Designing a minibinder against GldH

The target is the gliding motility lipoprotein GldH from a Bacteroidota bacterium, or possibly one domain of it.

Target sequence: MFEKNISIVKSSWKNSDKIKLEVDIQDTSATYNVYINVRHSTIYPYSNLWVMVTTTSPGGNSQKQRVEIPLADEEGAWHGEGMGDVWDLKYLAQQNAIFNQKGKYSLEFEQIMRQDPLDGIMAMGLRVEQTTPIN

The site consists of loops: Thr42 to Ser47, Ala72, the acidic pair Glu74 and Glu75, Gly76, Trp78, Arg114, Gln115 and Asp119. The binder is a helical protein of 93 residues.

Starting binder: MLKEILEKVKKKYEEKKKEGYAAGLKAVAFSADPIYDLLNEEEKKEYIKHETDLVNAYKALFDESASVIEKNKNAEDKVQEFFAFLEKVIAKQ

In silico complex, binder last:
Amino acid sequence: MFEKNISIVKSSWKNSDKIKLEVDIQDTSATYNVYINVRHSTIYPYSNLWVMVTTTSPGGNSQKQRVEIPLADEEGAWHGEGMGDVWDLKYLAQQNAIFNQKGKYSLEFEQIMRQDPLDGIMAMGLRVEQTTPIN
Amino acid sequence: MLKEILEKVKKKYEEKKKEGYAAGLKAVAFSADPIYDLLNEEEKKEYIKHETDLVNAYKALFDESASVIEKNKNAEDKVQEFFAFLEKVIAKQ
């Protein structure tokens, strides 16, 4: 299981400040659940967070993907776990993912909201956990 | 499509504003989000100016040193300016 979170200085996320993480995958026969972790202020002004996720495989192939992370429901209730003025969400971005190469995968998060800097996101992270085999 | 979304936004705003202006402004932000992609490039630039004003009005609501009446009036004013902008966009169609 891999999990790492990167704090965002003063909760002020510039588009140009990409959050970078690496995960080492050694078992290409397993499946994985991939979570994007978001820590945000209770007063974050949006219901969602749009990010560009750039994944680079060990072979150097890169792909970009726009991901919408819903942070609240239509009624404004925050998802995830609240503690004081802070909310933590583990957003299941991909279930039963397969990594077809052994080695280090790099992921970058770039905020692509319409505000720059984006205020109220306190940390971004990645959690990668191997799923339980069906048999 | 824009007209229908705007009417939904207005309705949600009035409903949630009864709980406070912070809830009202969140309702505008949540329900107006689909509108941006329906706009041309010049309208998108103006939308962002209004969105920024709404975000600033929202943040100001949590400044306990400022007048509650003035903060609420500012929030209301920025919402109505945003609605007026969108009504102008609809009228061009």
């Amino acid at each position: 299981m891999f999990e790492k979170n990167i704090s965002i200085v003063k909760s002020s996320w510039k588009n140009s400040d990409k959050i970078k993480l690496e995960v080492d995958i050694q078992d290409t026969s397993a499946t994985y659940n991939v979570y994007i972790n978001v820590r945000h202020s209770t007063i974050y002004p949006y219901s969602n967070l749009w990010v560009m996720v750039t994944t680079t495989s060990p072979g150097g192939n890169s792909q970009k993907q726009r991901v919408e992370i819903p942070l609240a429901d239509e009624e404004g209730a925050w998802h995830g776990e609240g503690m004081g003025d802070v909310w933590d969400l583990k957003y299941l971005a991909q279930q039963n993912a397969i990594f077809n190469q052994k080695g280090k995968y790099s992921l970058e998060f770039e905020q692509i909201m319409r505000q720059d800097p984006l205020d109220g996101i306190m940390a971004m992270g990645l959690r990668v956990e191997q799923t339980t085999p069906i048999n | 499509m824009l007209k229908e979304i705007l009417e939904k936004v207005k309705k949600k705003y009035e409903e949630k504003k009864k709980e406070g202006y912070a809830a009202g402004l969140k309702a505008v932000a949540f329900s107006a989000d689909p509108i941006y992609d329906l706009l041309n490039e010049e309208e998108k630039k103006e939308y962002i100016k209004h969105e920024t004003d709404l975000v600033n009005a929202y943040k100001a609501l949590f400044d306990e040193s400022a007048s509650v009446i003035e903060k609420n009036k500012n929030a209301e004013d920025k919402v109505q300016e945003f609605f007026a902008f969108l009504e102008k966009v609809i009228a061009k169609q």

All structures and binding effects here are computational predictions, not laboratory measurements. Each candidate changes the running best, initially the starting binder, and is compared with it.

1. Q: What does Lys26→Ala do to binding? A: It is predicted to impair it, and the change is dropped. Lys26, in the binder's second helix, only grazes target Gly76 and Trp78, yet with alanine no reliable complex emerges. Such faint contacts do not explain the loss.

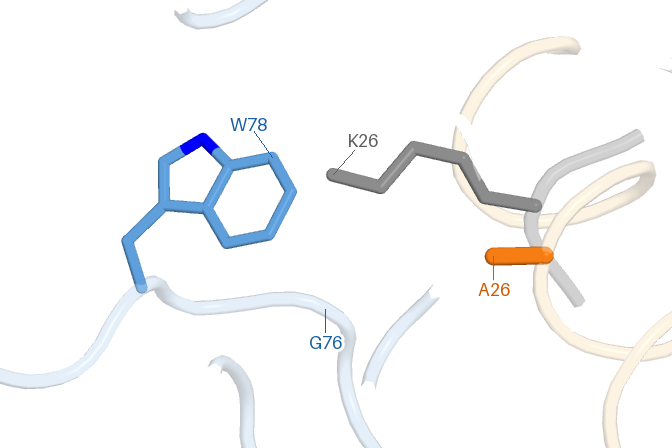
Lys26→Ala near target Gly76 and Trp78, with the old side chain gray, the new one orange and target residues blue. In every panel, a dashed line is a polar contact in that particular model; only those that persist from model to model count as bonds in the text.

2. Q: Suppose Phe30→Asn were introduced. What would happen? A: Binding is predicted to improve, and this becomes the running best. Phe30, also in the second helix, lies against target Tyr46, Ser47, Ala72 and Gly76. Asparagine keeps the packing on Tyr46 and Ser47 and hydrogen-bonds to Ser47, including its backbone, which suggests that this spot rewards a small polar group. Binder Lys26 also settles against target Pro45, and binder Asp33 is no longer near the like charge of target Glu68.

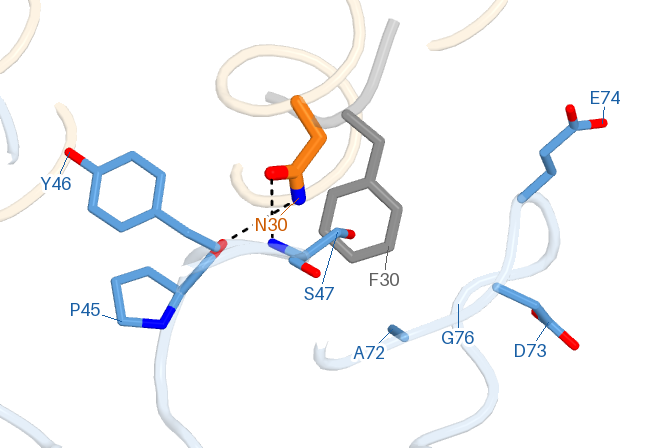
Phe30→Asn with target Tyr46, Ser47, Ala72 and Gly76.

3. Q: Is my colleague right that the Tyr36→Phe, Glu51→Arg variant binds more poorly than the running best? A: Yes, far more poorly in the prediction, with no dependable pose. Both original residues rest on target Arg114, and Glu51, in the third helix, also forms a salt bridge with it and a hydrogen bond to target Tyr46. Facing one arginine with another is the likely problem, though neither change is tested alone.

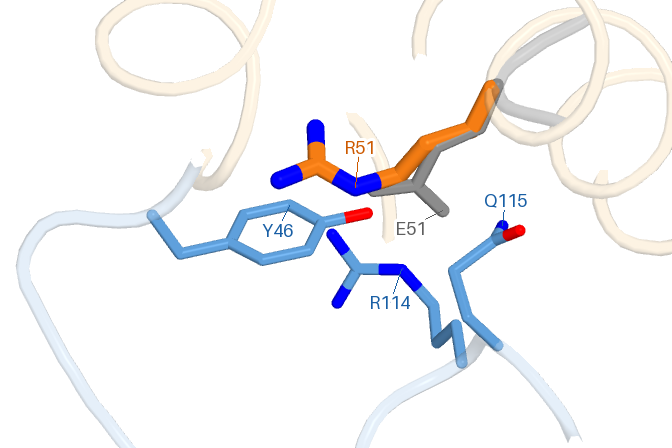
Glu51→Arg laid onto the earlier pose, near target Tyr46, Arg114 and Gln115.

4. Q: Verdict on Lys12→Asn with Asn30→Arg? A: Strongly detrimental, as modelled, and no convincing complex forms. Lys12, in the first helix, only brushes target Glu74, whereas Asn30 hydrogen-bonds to target Ser47. A long arginine may be unable to reproduce that close fit, but losing a positive charge near the acidic loop could also contribute.

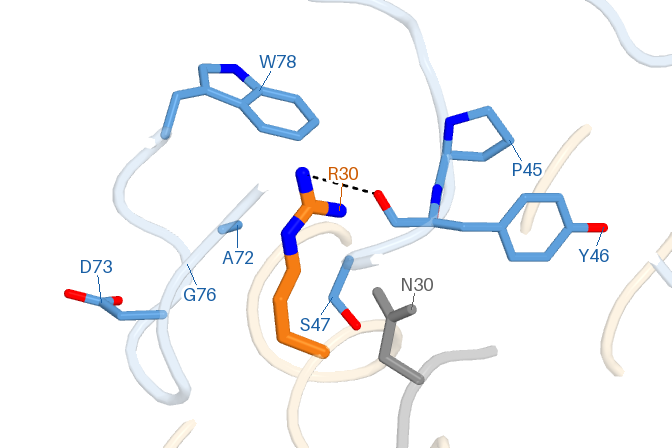
Asn30→Arg with target Pro45, Tyr46 and Ser47.

5. Q: Do Lys26→Gly and Glu51→Lys together weaken or strengthen the association? A: They are predicted to weaken it greatly, leaving the pose uncertain. Glycine removes the side chain that lies on target Pro45 and tends to destabilize helices. Lysine reverses the charge that pairs with target Arg114. Either could be responsible.

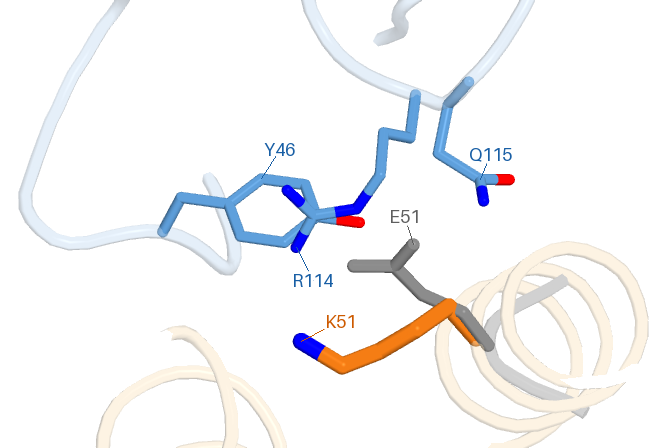
Glu51→Lys laid onto the earlier pose, near target Tyr46, Arg114 and Gln115.

6. Q: How does Val55→Glu affect binding? A: It is computed to impair it severely, and the binder finds no trustworthy placement. Val55, in the third helix, packs against target Gln115. A larger, charged side chain probably fits poorly here and is costly to shield from water.

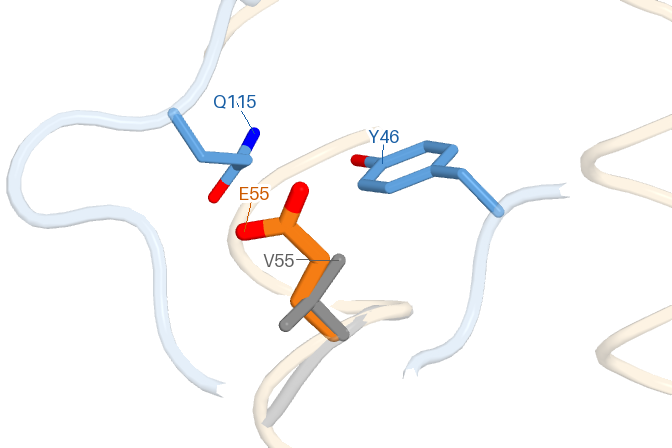
Val55→Glu laid onto the earlier pose, near target Tyr46 and Gln115.

7. Q: Suppose Asn30→Leu and Tyr58→Leu were introduced. What would follow? A: Binding is expected to weaken sharply, with no credible docking. Leucine cannot make Asn30's hydrogen bonds to target Ser47. Nor can it offer the flat ring with which Tyr58 covers target Ile43 and Pro45, or the hydroxyl for bonding to the Ile43 backbone. The two effects cannot be separated.

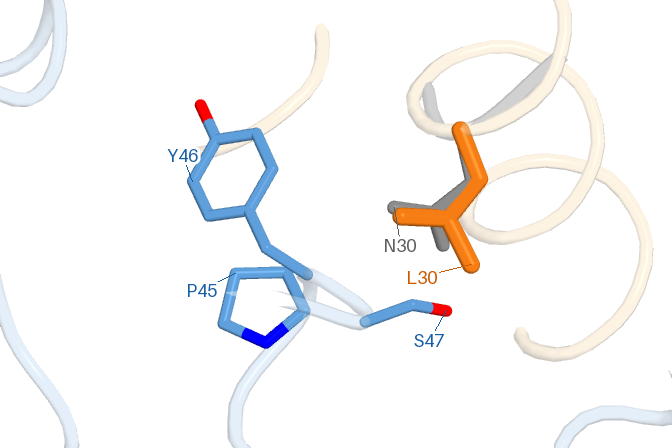
Asn30→Leu laid onto the earlier pose, near target Pro45, Tyr46 and Ser47.

8. Q: My colleague thinks the Val55→Arg, Lys59→Arg variant binds more poorly. Is that true? A: Yes, the model makes it much poorer and cannot place it with confidence. Arginine at 59 could in principle keep lysine's salt bridge to target Asp119. Suspicion therefore falls on position 55, where a bulky charged residue again replaces the valine beside target Gln115.

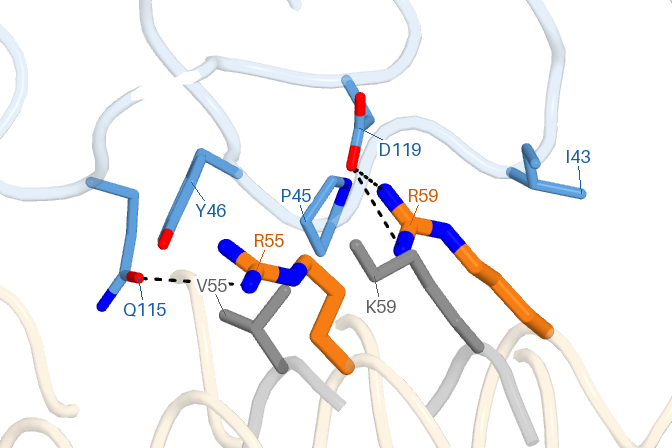
Val55→Arg and Lys59→Arg with target Tyr46, Gln115 and Asp119.

9. Q: Verdict on Asn30→Ile with Tyr36→Phe? A: Detrimental, by prediction. Phe36 still rests on target Arg114, but Ile30 merely packs on target Ser47, without the hydrogen bonds or the Tyr46 contact. That is the likelier cause. Binder Lys26 shifts from target Pro45 to Trp78, and binder Lys12 gains a salt bridge to target Glu75, apparently without compensating.

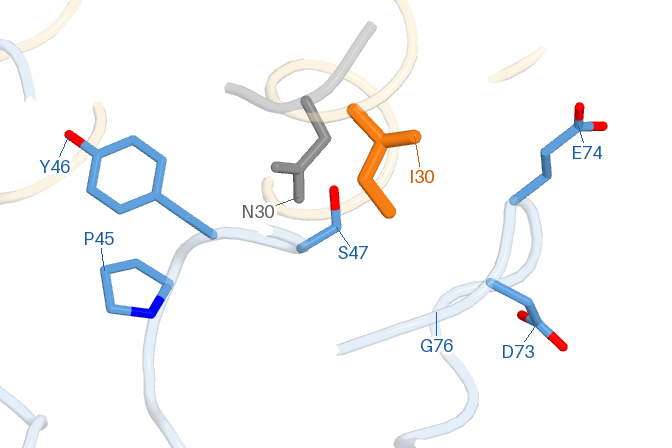
Asn30→Ile with target Pro45, Tyr46 and Ser47.

10. Q: Does Tyr58→His weaken or strengthen the association? A: Neither, in the model, so the running best keeps tyrosine. Histidine loses the hydrogen bond to the backbone of target Ile43 but still covers Ile43 and Pro45, suggesting that the ring matters more than that bond. Changes elsewhere, including a hydrogen bond from binder Lys16 to the backbone of target Glu75, may also offset the loss.

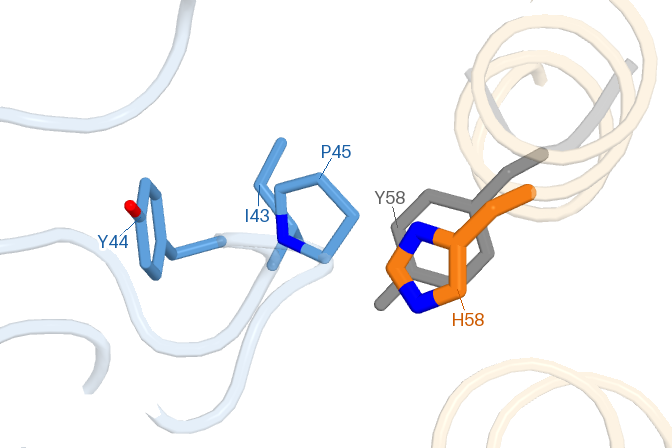
Tyr58→His with target Ile43, Tyr44 and Pro45.

11. Q: What does Asn30→Tyr do to binding? A: It is predicted to impair it. Tyrosine packs on target Tyr46 and Ser47 but makes no hydrogen bond to Ser47, and binder Lys26 loses touch with target Pro45. A polar group seems to help only if it sits at the right distance.

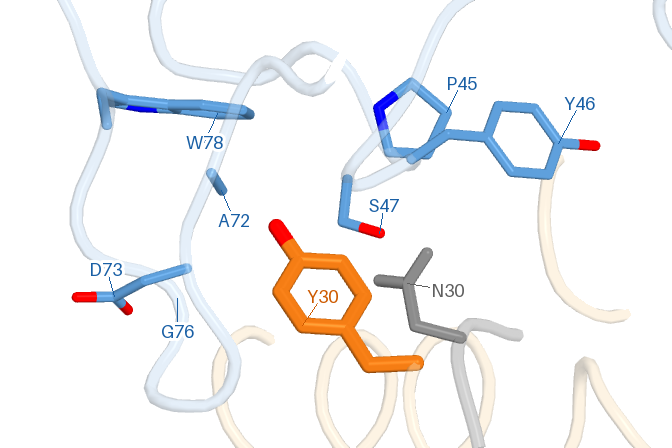
Asn30→Tyr with target Pro45, Tyr46 and Ser47.

12. Q: What would happen if Lys59→Asn were introduced? A: Predicted binding would weaken. Lys59 packs on target Asp119 and forms a salt bridge with it, while the shorter, neutral asparagine keeps no lasting target contact. Binder Asn30 also gives up some hydrogen bonding to target Ser47. Reach and positive charge both appear useful at 59.

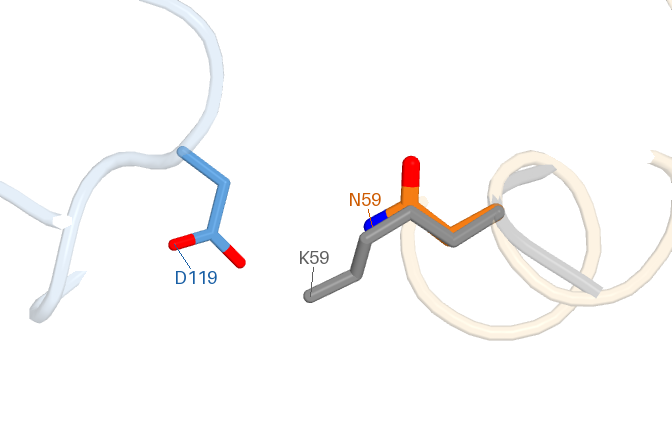
Lys59→Asn with target Asp119.

13. Q: Does the Tyr47→Phe variant bind more poorly, as my colleague believes? A: No, it is predicted to bind far more strongly and becomes the running best. Binder residue 47, in the third helix, hardly touches target Arg114 with or without its hydroxyl. Binder Glu51 and Val55 even lose their packing on target Arg114 and Gln115, respectively. The contacts do not account for the gain.

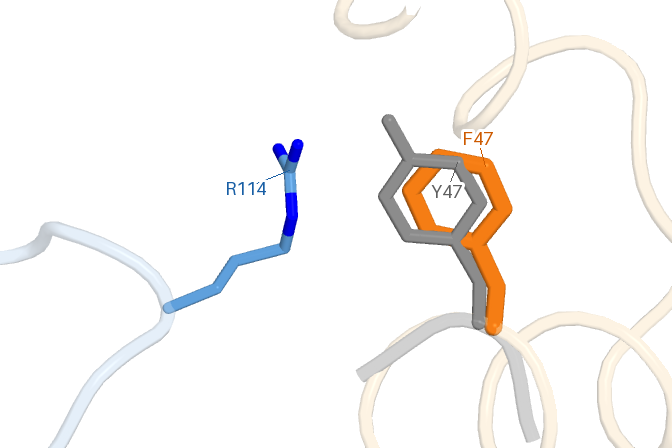
Tyr47→Phe with target Arg114.

14. Q: Verdict on Glu51→His with Lys59→His? A: Strongly detrimental in the computation, with no well-defined complex. The original residues form salt bridges with target Arg114 and Asp119, respectively. Histidine, mostly uncharged at neutral pH, probably sustains neither, though each change's share is unknown.

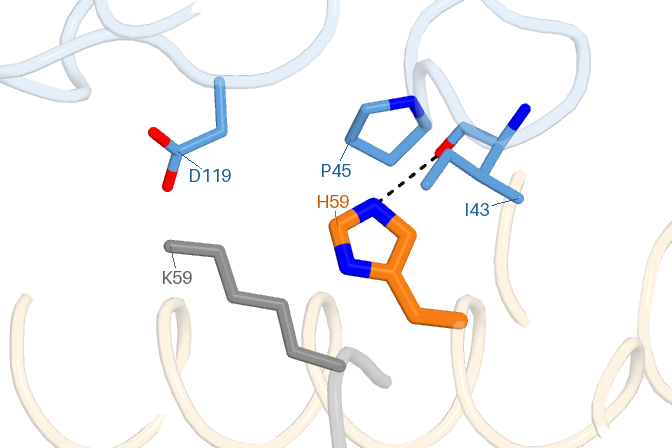
Lys59→His with target Ile43, Pro45 and Asp119.

15. Q: Do Lys26→Arg and Ile48→His together weaken or strengthen the association? A: They are predicted to strengthen it, and both enter the running best. Where Lys26 only lies on target Pro45, arginine packs on Pro45, Gly76 and Trp78 and hydrogen-bonds to the backbones of Pro45 and Gly76. His48 keeps isoleucine's packing on target Arg114 and adds a hydrogen bond to its backbone. Binder Lys12 and Lys16 also gain salt bridges to target Glu75. Both changes plausibly help by engaging exposed loop backbone, but neither is isolated.

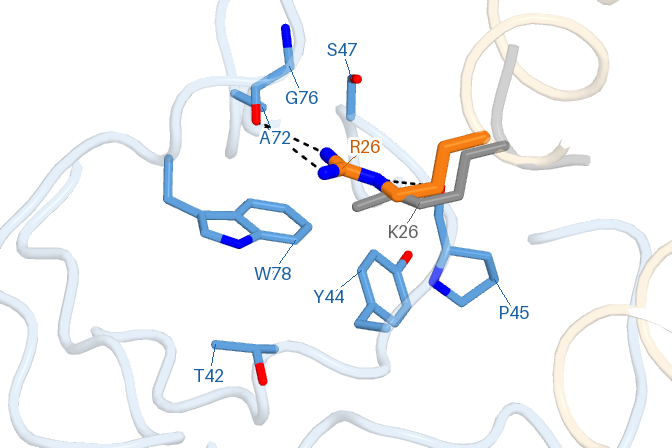
Lys26→Arg with target Pro45, Gly76 and Trp78.

16. Q: What do Lys59→Arg and Ser67→Asp do to binding? A: They are predicted to enhance it, and both are kept. Arg59 preserves the packing and salt bridge with target Asp119, while position 67, in a binder loop, has no persistent target contact before or after. The contacts leave the gain unexplained, although tolerance of Arg59 here further implicates Val55→Arg in candidate 8.

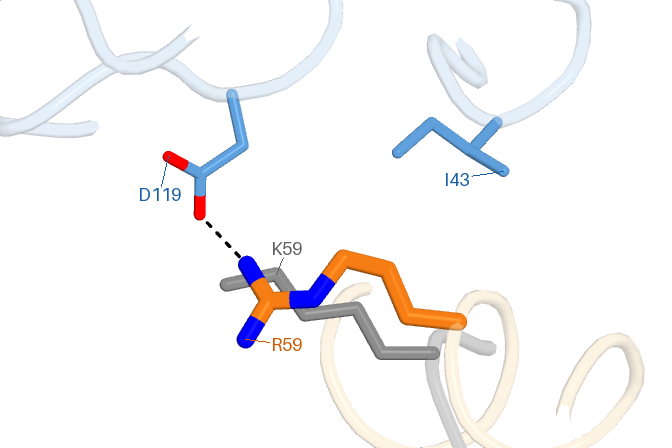
Lys59→Arg with target Ile43 and Asp119.

Candidate 16 is the best overall, carrying Lys26→Arg, Phe30→Asn, Tyr47→Phe, Ile48→His, Lys59→Arg and Ser67→Asp. It is predicted to bind far better than the starting binder, with a confidently modelled interface.

Final binder: MLKEILEKVKKKYEEKKKEGYAAGLRAVANSADPIYDLLNEEEKKEFHKHETDLVNAYRALFDESADVIEKNKNAEDKVQEFFAFLEKVIAKQ

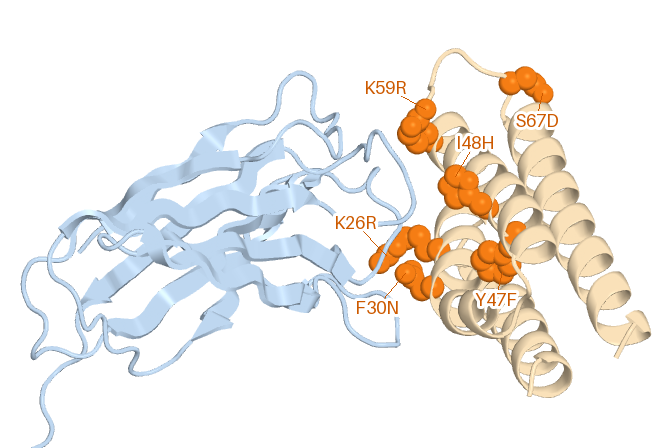
The final complex, with the target pale blue, the binder pale orange and side chains that differ from the start as orange spheres.

The predictions favor a binder that hydrogen-bonds to the target's loop backbones and complements its charges. Binder position 30 prefers a compact asparagine at target Ser47, and 26 suits an arginine spanning target Pro45, Gly76 and Trp78. Binder Asp33 and Glu51 pair with target Arg114, flanked by binder Tyr36 and His48, while binder Thr52 and a small, nonpolar Val55 meet target Gln115. Position 58 suits a ring, tyrosine or histidine, over target Ile43 and Pro45, with binder Phe62 alongside. Position 59 needs a long positive side chain for target Asp119, and binder Lys12 and Lys16 face target Glu74 and Glu75. Phenylalanine is favored over tyrosine at binder position 47, for unclear reasons.

The predictions argue against trimming the binder's side chain at 26, placing bulky or hydrophobic residues at 30, putting charge at 55, or removing the charges at 51 and 59. The evidence for 51 comes only from paired changes.